An arginine on one helix of the target, carbon monoxide dehydrogenase subunit G from Sulfobacillus, sits where two loops of our nanobody meet. Beside it, the site offers hydrophobic side chains, acidic groups and a strand with backbone available for pairing. Every structure and binding outcome here is a computed prediction, not an experimental measurement.

Target sequence: MKITETGNFTVSASPDKVLALVKDPDFLGRTLPDSKGYRVTGPDSCTVDMRVGVSHIKGVMPTTLKIQPQESGEPLVIKVGAQGLGSRVDMALQFHFQPSKGGTTIDWTSDASVSGVLASVGAGLLRPLAKRNFDAIVLAIQDAIEAAI

Starting nanobody: DVQLVESGGGLVNPGGSLRLSCAASGRTISRYTVGWFRQAPGKEREFVVAIDAVGSTEDAVSLEGRFTISRDNAKNTVYLQINSLRPEDTAVYYCASTKGGGLFLTSEPDWYDYWGQGTLVTVSS

This is the structural model for those sequences.
């Protein structure tokens, strides 16, 4: 099953500051709104415990975030992998940072593949939950960036 | 920690309306998912309505849109508007909140971290 989401938001920090924060695995781990715990696992990686409660699937999925190498002018890519509860999620997050009036506009795209028991729930239930999760994440990141400047 | 206090319950006539309040203290809940649940005597707790961090709402389809949630972030308070009250709406009404989006249904009570003590609504027959 494939789920795609897109969106954008604006913060008052410079593009260089925003990029530095989003590339920091400690910032990512502590900022995710449904994180029941996180561990920095390397200079470009962390593991986050994400809650899942859909149909008969209840629990915590350990989730790995890996920040990919980036060349100037290319989007920042974060690969997200989760496995547990009879399910697997593989996701690529892309971020474009554009200077804007008094700050930075962030355009983001998520491409996710869901398999196993979680996929059997169906896109009709999962897509609205994924959208709500991304909306919460965007607000949490936006708040955390604004607090850091 | 968040403390939630419901108010506004009482005895009402069938066909009437009532507004319940859920006042939060300890922390601001403006970015929280807040849900209303109810429990009638001898029944399991059931989902009524929820509002997420961005203001999107979800209600129980069986309640036919008679229940509306709203949020006043300036007062750190969430409201439940109940219209066209029926005797079967008699229950203790609870508000609940959680900081997070997660991959869970807002109708699932297990994922709410904070709960109020409840307020009783009695609809006369």
């Amino acid at each position: 099953m494939k789920i795609t989401e897109t969106g954008n938001f604006t913060v008052s920090a410079s593009p260089d500051k925003v990029l530095a924060l989003v590339k920091d695995p400690d910032f990512l781990g502590r900022t995710l709104p449904d994180s029941k715990g996180y561990r920095v696992t390397g200079p470009d990686s962390c593991t986050v415990d994400m809650r899942v409660g859909v149909s008969h699937i209840k629990g915590v999925m350990p989730t790995t975030l890996k920040i990919q190498p980036q060349e100037s002018g290319e989007p920042l890519v974060i690969k997200v992998g989760a496995q547990g509860l009879g399910s697997r999620v593989d996701m690529a997050l892309q971020f474009h940072f554009q200077p804007s009036k008094g700050g930075t506009t962030i355009d983001w795209t998520s491409d996710a593949s869901v398999s196993g028991v979680l996929a059997s729930v169906g896109a009709g239930l999962l897509r609205p939950l994924a959208k709500r999760n991304f909306d919460a994440i965007v607000l949490a990141i936006q708040d955390a960036i604004e607090a850091a400047i | 920690d968040v403390q939630l206090v419901e108010s506004g319950g009482g005895l009402v006539n069938p066909g009437g309306s009532l507004r319940l309040s859920c006042a939060a203290s300890g922390r601001t809940i403006s970015r929280y998912t807040v849900g209303w649940f109810r429990q009638a005597p001898g029944k399991e707790r059931e989902f009524v309505v929820a509002i997420d961090a961005v203001g999107s709402t979800e209600d129980a389809v069986s309640l036919e849109g008679r229940f509306t949630i709203s949020r006043d972030n300036a007062k750190n308070t969430v409201y439940l508007q109940i219209n066209s009250l029926r005797p079967e709406d008699t229950a203790v009404y609870y508000c609940a909140s959680t900081k997070g989006g997660g991959l869970f249904l807002t109708s699932e009570p297990d994922w709410y971290d904070y709960w109020g003590q409840g307020t009783l609504v009695t609809v006369s027959s």

Numbering runs sequentially along each chain, not by an antibody scheme, and residues belong to the binder unless marked as the target's. That arginine is target R132, met by CDR2 and CDR3. CDR3 also pairs with the target strand at R51 and G53, while CDR1 reaches target D143. Each mutant is made from, and compared with, the best design so far, called the reference.

## Mutant 1

Q: Should D52->W with T106->D be considered a gain-of-binding variant?

A: No, it is predicted to lose binding, so the start remains the reference. In CDR2, tryptophan lies against target R132 as aspartate does, but without the complementary charge. In CDR3, position 106 goes from grazing that arginine to a salt bridge with target K58. Elsewhere, G101 gains a hydrogen bond, but G102, L103 and W111 lose contacts, which may outweigh the additions.

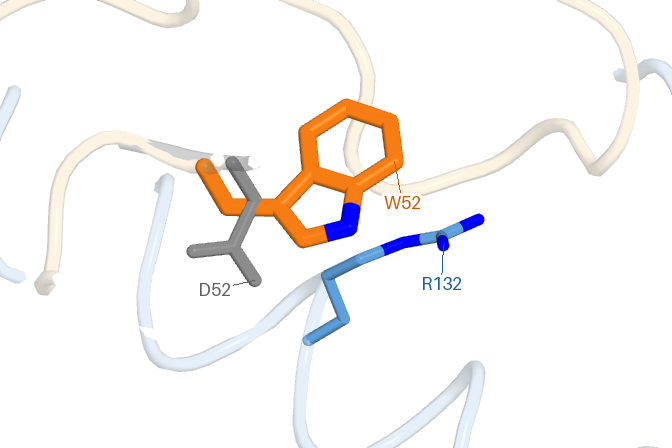
D52->W beside target R132, with the old side chain gray, the new one orange and target residues blue. Dashes in these pictures mark polar contacts in a single prediction; the text counts only contacts that most of the models share.

## Mutant 2

Q: What's the verdict on T33->V with G100->Q?

A: Favourable: predicted binding improves, and this becomes the reference. Glycine 100 in CDR3 only brushes target P33 and D34. Glutamine reaches the helix, hydrogen-bonding to the backbone of target R132 and resting against target R132 and A136. The K99 backbone gains a bond to target R51, while D113 loses its bridge to target K36. Position 33 in CDR1 makes no lasting contact either way, so glutamine is the likelier contributor, though neither substitution is tested alone.

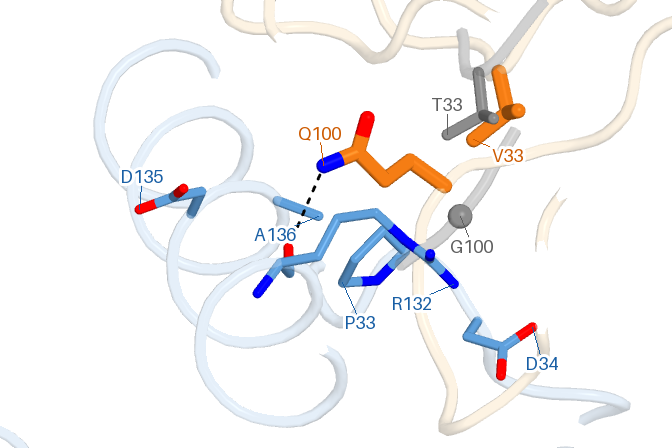
G100->Q and T33->V, with target P33, D34, R132 and A136.

## Mutant 3

Q: If the binder carried L105->V, would its binding get stronger?

A: Yes, it is predicted to get stronger, and V105 joins the reference. This CDR3 position keeps its backbone pairing with target G53 and its contact with target L129, and now also meets target V54. Valine's short, branched side chain favours strand geometry, which plausibly suits this spot.

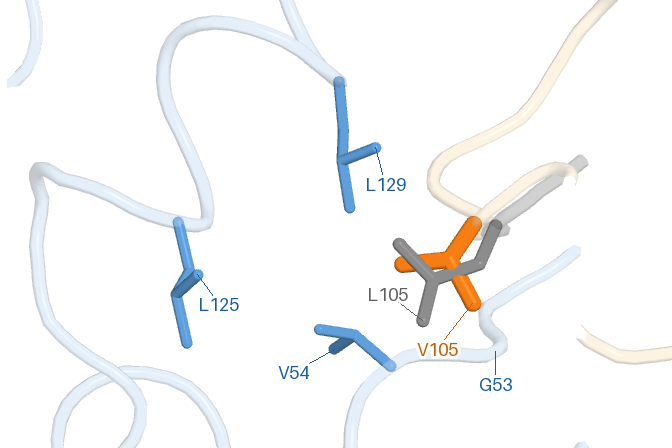
L105->V among target G53, V54, L125 and L129.

## Mutant 4

Q: Does R31->K count as a gain-of-binding variant?

A: No, the predicted loss is large, and R31 stays. This CDR1 arginine forms a salt bridge with target D143 and lies against target L139. Lysine keeps the bridge, but its packing shifts to the aspartate. Positive charge alone seems insufficient; arginine's longer reach and flat tip may serve both partners.

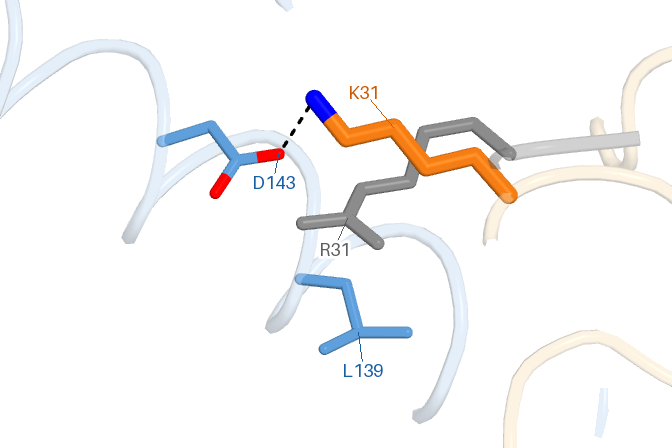
R31->K with target L139 and D143.

## Mutant 5

Q: What's the verdict on R31->N?

A: Unfavourable, with far weaker predicted binding. Asparagine is neutral and probably too short to replace arginine at target L139 and D143. The mutant cannot be placed reliably on the target, so this is chemical inference.

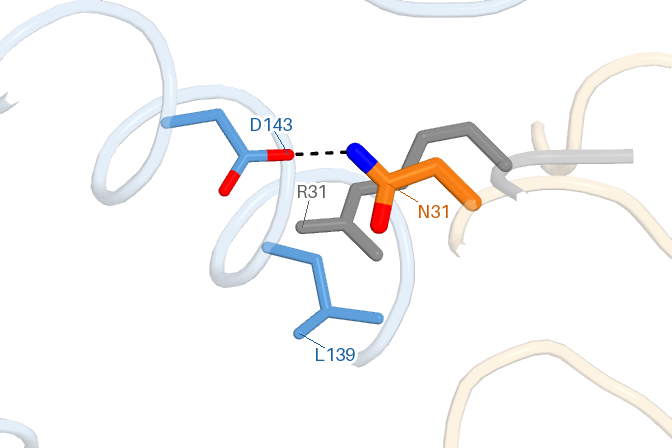
R31->N near target L139 and D143.

## Mutant 6

Q: Would R31->Y strengthen binding?

A: No, it is expected to weaken greatly, and the reference stands. The modelled pose is again uncertain. Tyrosine offers a ring that might cover target L139, but no positive charge for target D143, suggesting that bulk alone is also insufficient.

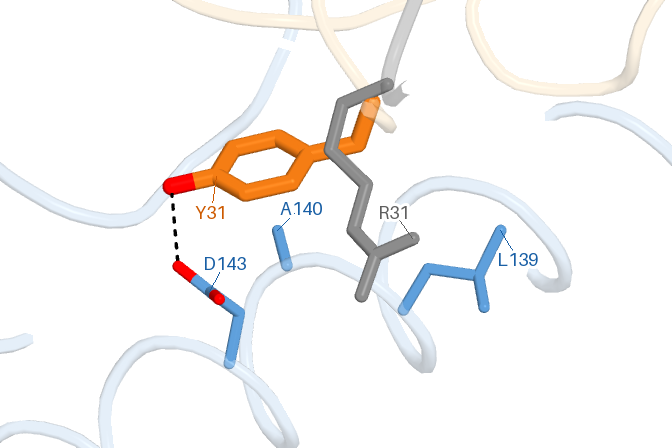
R31->Y with target L139, A140 and D143.

## Mutant 7

Q: Should we expect G101->S with G102->S to gain binding?

A: No, computed binding drops sharply, so both CDR3 glycines stay. In the reference, G101 skims target P33, R51, N133 and A136, and the G102 backbone hydrogen-bonds to target N133. The mutant has no dependable pose. Side chains may crowd this turn or disfavour its backbone angles, but we cannot say which serine matters.

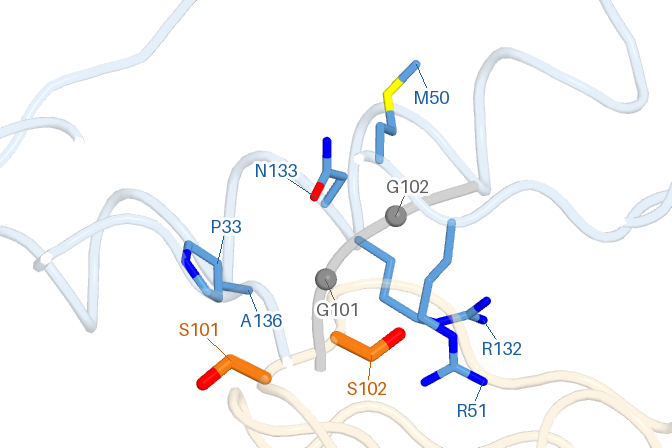
G101->S and G102->S laid onto the earlier design's pose, with target P33, R51, N133 and A136.

## Mutant 8

Q: How do we judge F104->Y with D110->F, both in CDR3?

A: Unfavourable, with weaker modelled binding; neither is kept. Tyrosine retains phenylalanine's contacts with target R51 and G53, adding a hydrogen bond to target R51 and a backbone one to target R132. Position 110, however, gives up its salt bridge with target K58 and finds no steady partner. That loss may outweigh the new bonds, although the two effects are not separated.

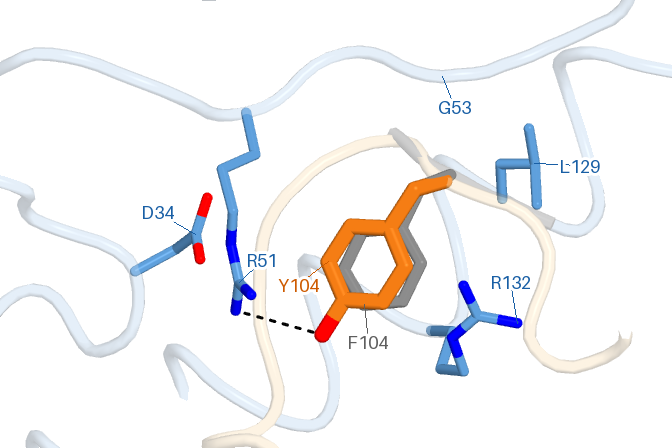
F104->Y with target R51, G53 and R132.

## Mutant 9

Q: If the binder carried D52->W and L103->T, would it bind more tightly?

A: No, it is predicted to bind far more weakly, and the reference holds. There, D52 touches target R132 near the like-charged target D135. L103 in CDR3 pairs its backbone with target R51 and G53 and nestles against target M50, L129 and A130. The mutant's pose is unresolved, but a small, polar threonine probably fills that hydrophobic patch poorly. Tryptophan, also present in mutant 1, may share the blame.

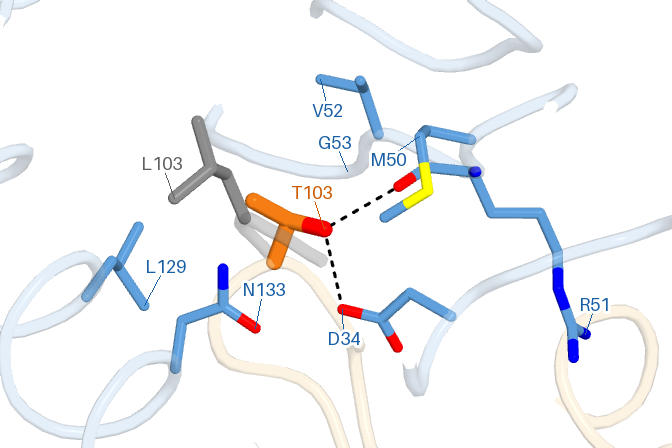
L103->T among target M50, R51, G53 and L129.

## Mutant 10

Q: Is the binder's V54->P a gain-of-binding variant?

A: No, it loses heavily in the prediction, so valine stays. This CDR2 valine touches target D135 and L139, whereas proline touches only the former. R31 also slips from target L139 to target A140. Although D52 no longer sits close to the like charge of target D135, uncovering the leucine appears to cost more.

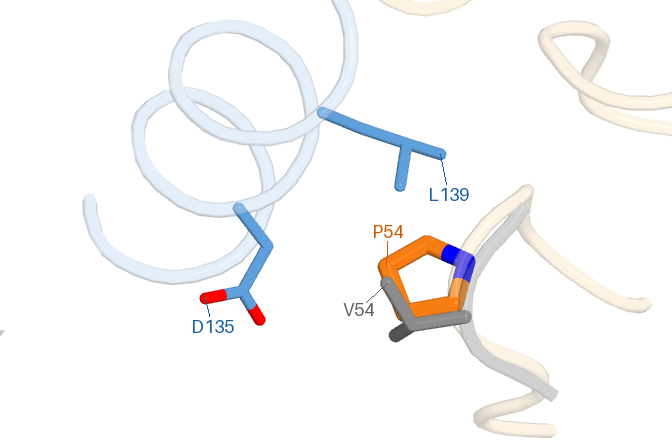
Binder V54->P with target D135 and L139.

## Mutant 11

Q: What's the verdict on R31->L with G101->D?

A: Unfavourable, with much weaker computed binding; both are dropped. No trustworthy pose emerges. Leucine cannot form the salt bridge to target D143, and aspartate brings bulk and charge where glycine just grazes the target. Either could explain the result.

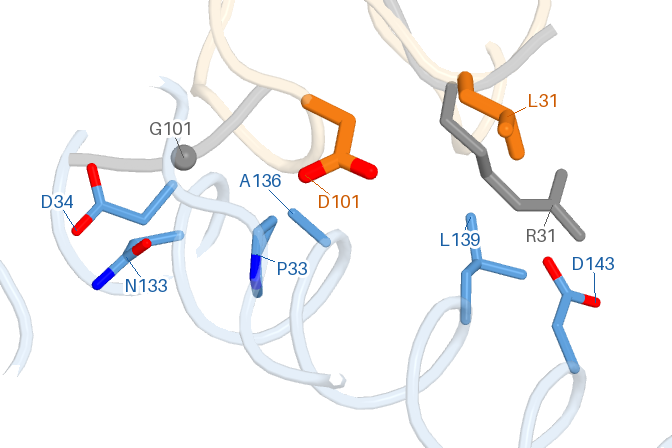
R31->L and G101->D laid onto the earlier design's pose, with target P33, D34, N133, L139 and D143.

## Mutant 12

Q: Would binding get stronger with Q100->L?

A: No, it is predicted to weaken markedly, so Q100 remains. Leucine still touches target A136 but loses both the packing and the backbone hydrogen bond at target R132, and L103 loses contact with target M50. Since the side chains are similar in size, glutamine's polar amide seems to matter.

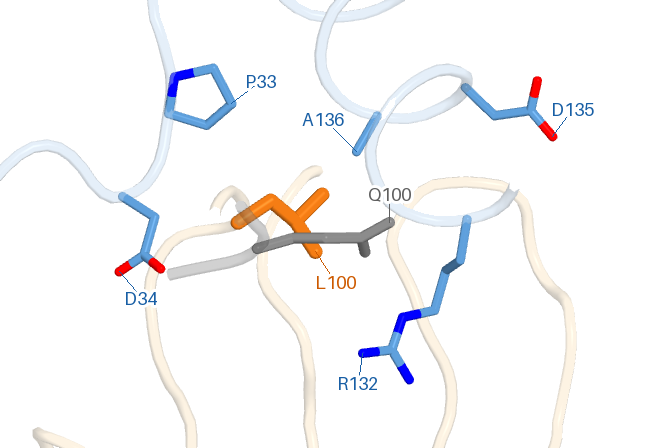
Q100->L with target R132, D135 and A136.

## Mutant 13

Q: Should T106->W be considered a gain-of-binding variant?

A: No, it loses predicted binding, and threonine stays. Both side chains rest against target R132, but with tryptophan present, D52 and Q100 no longer pack there. The large ring may displace these partners, a cost that a new contact between R31 and target A140 apparently does not repay.

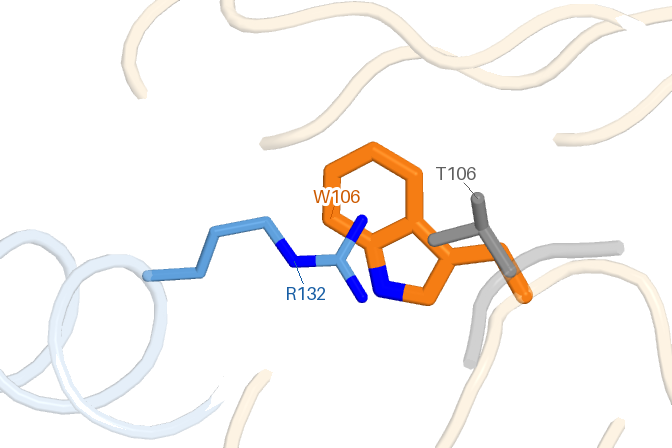
T106->W beside target R132.

## Mutant 14

Q: What's our verdict on Q100->S with V105->L?

A: Unfavourable: modelled binding is far weaker, and the reference is unchanged. Serine loses glutamine's hold on target R132 and only brushes nearby residues. Leucine reverses mutant 3 and gives up the contact with target V54. Given the earlier single substitutions at these positions, both probably contribute.

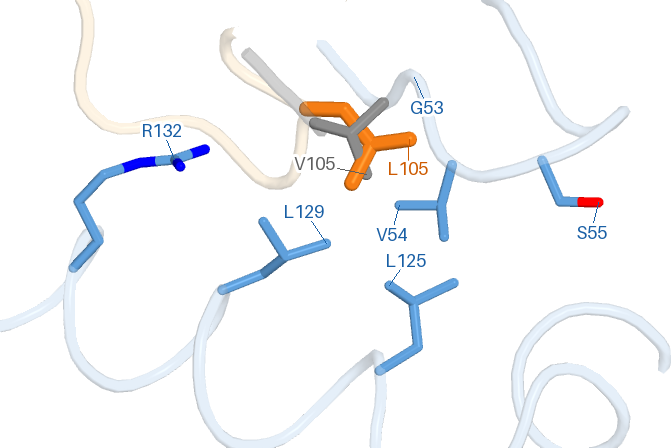
V105->L with target G53, V54, L125 and L129.

## Mutant 15

Q: If the binder carried F104->L, would its binding get stronger?

A: Yes, it is expected to strengthen, and this becomes the reference. Leucine keeps the contact with target R51 and trades target G53 for target V52. A smaller aliphatic side chain may fit the strand better, though so modest an exchange does not fully explain the gain.

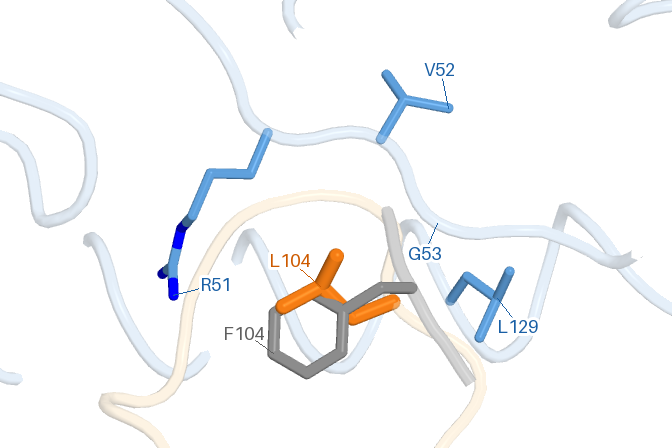
F104->L with target R51, V52, G53 and L129.

## What this target asks of a binder

The best design carries T33->V, G100->Q, F104->L and L105->V. It is predicted to bind far better than the start, with a confidently modelled interface.

Final nanobody: DVQLVESGGGLVNPGGSLRLSCAASGRTISRYVVGWFRQAPGKEREFVVAIDAVGSTEDAVSLEGRFTISRDNAKNTVYLQINSLRPEDTAVYYCASTKQGGLLVTSEPDWYDYWGQGTLVTVSS

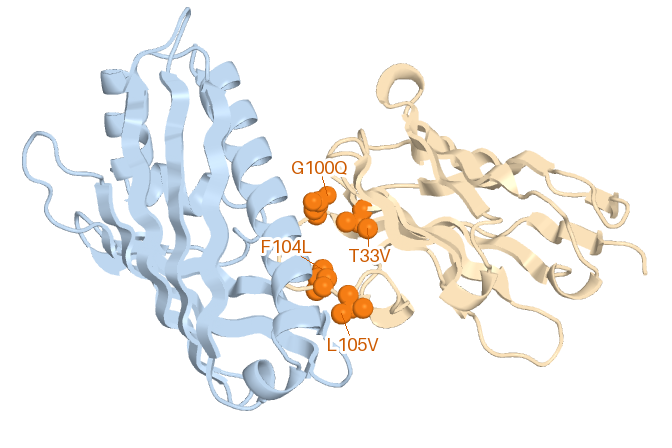
The final complex, with the target pale blue, the binder pale orange and side chains that differ from the start as orange spheres.

Along the target strand, the predictions favour a CDR3 that pairs its backbone with target R51 and G53 and carries aliphatic side chains: leucine at 103 against target M50 and L129, leucine at 104 and valine at 105. Along the helix, they favour glutamine at 100 to bond with the backbone of target R132, arginine at 31 to engage target D143 and L139 together, and valine at binder position 54 to help cover that leucine.

They disfavour replacing R31, even with lysine, removing the amide at 100, and placing proline at 54 or tryptophan at 106. Paired substitutions give less direct support for keeping L103, the glycines at 101 and 102, and the aspartates at 52 and 110. Above all, the predictions favour side chains that improve their own fit while leaving their neighbours' packing intact.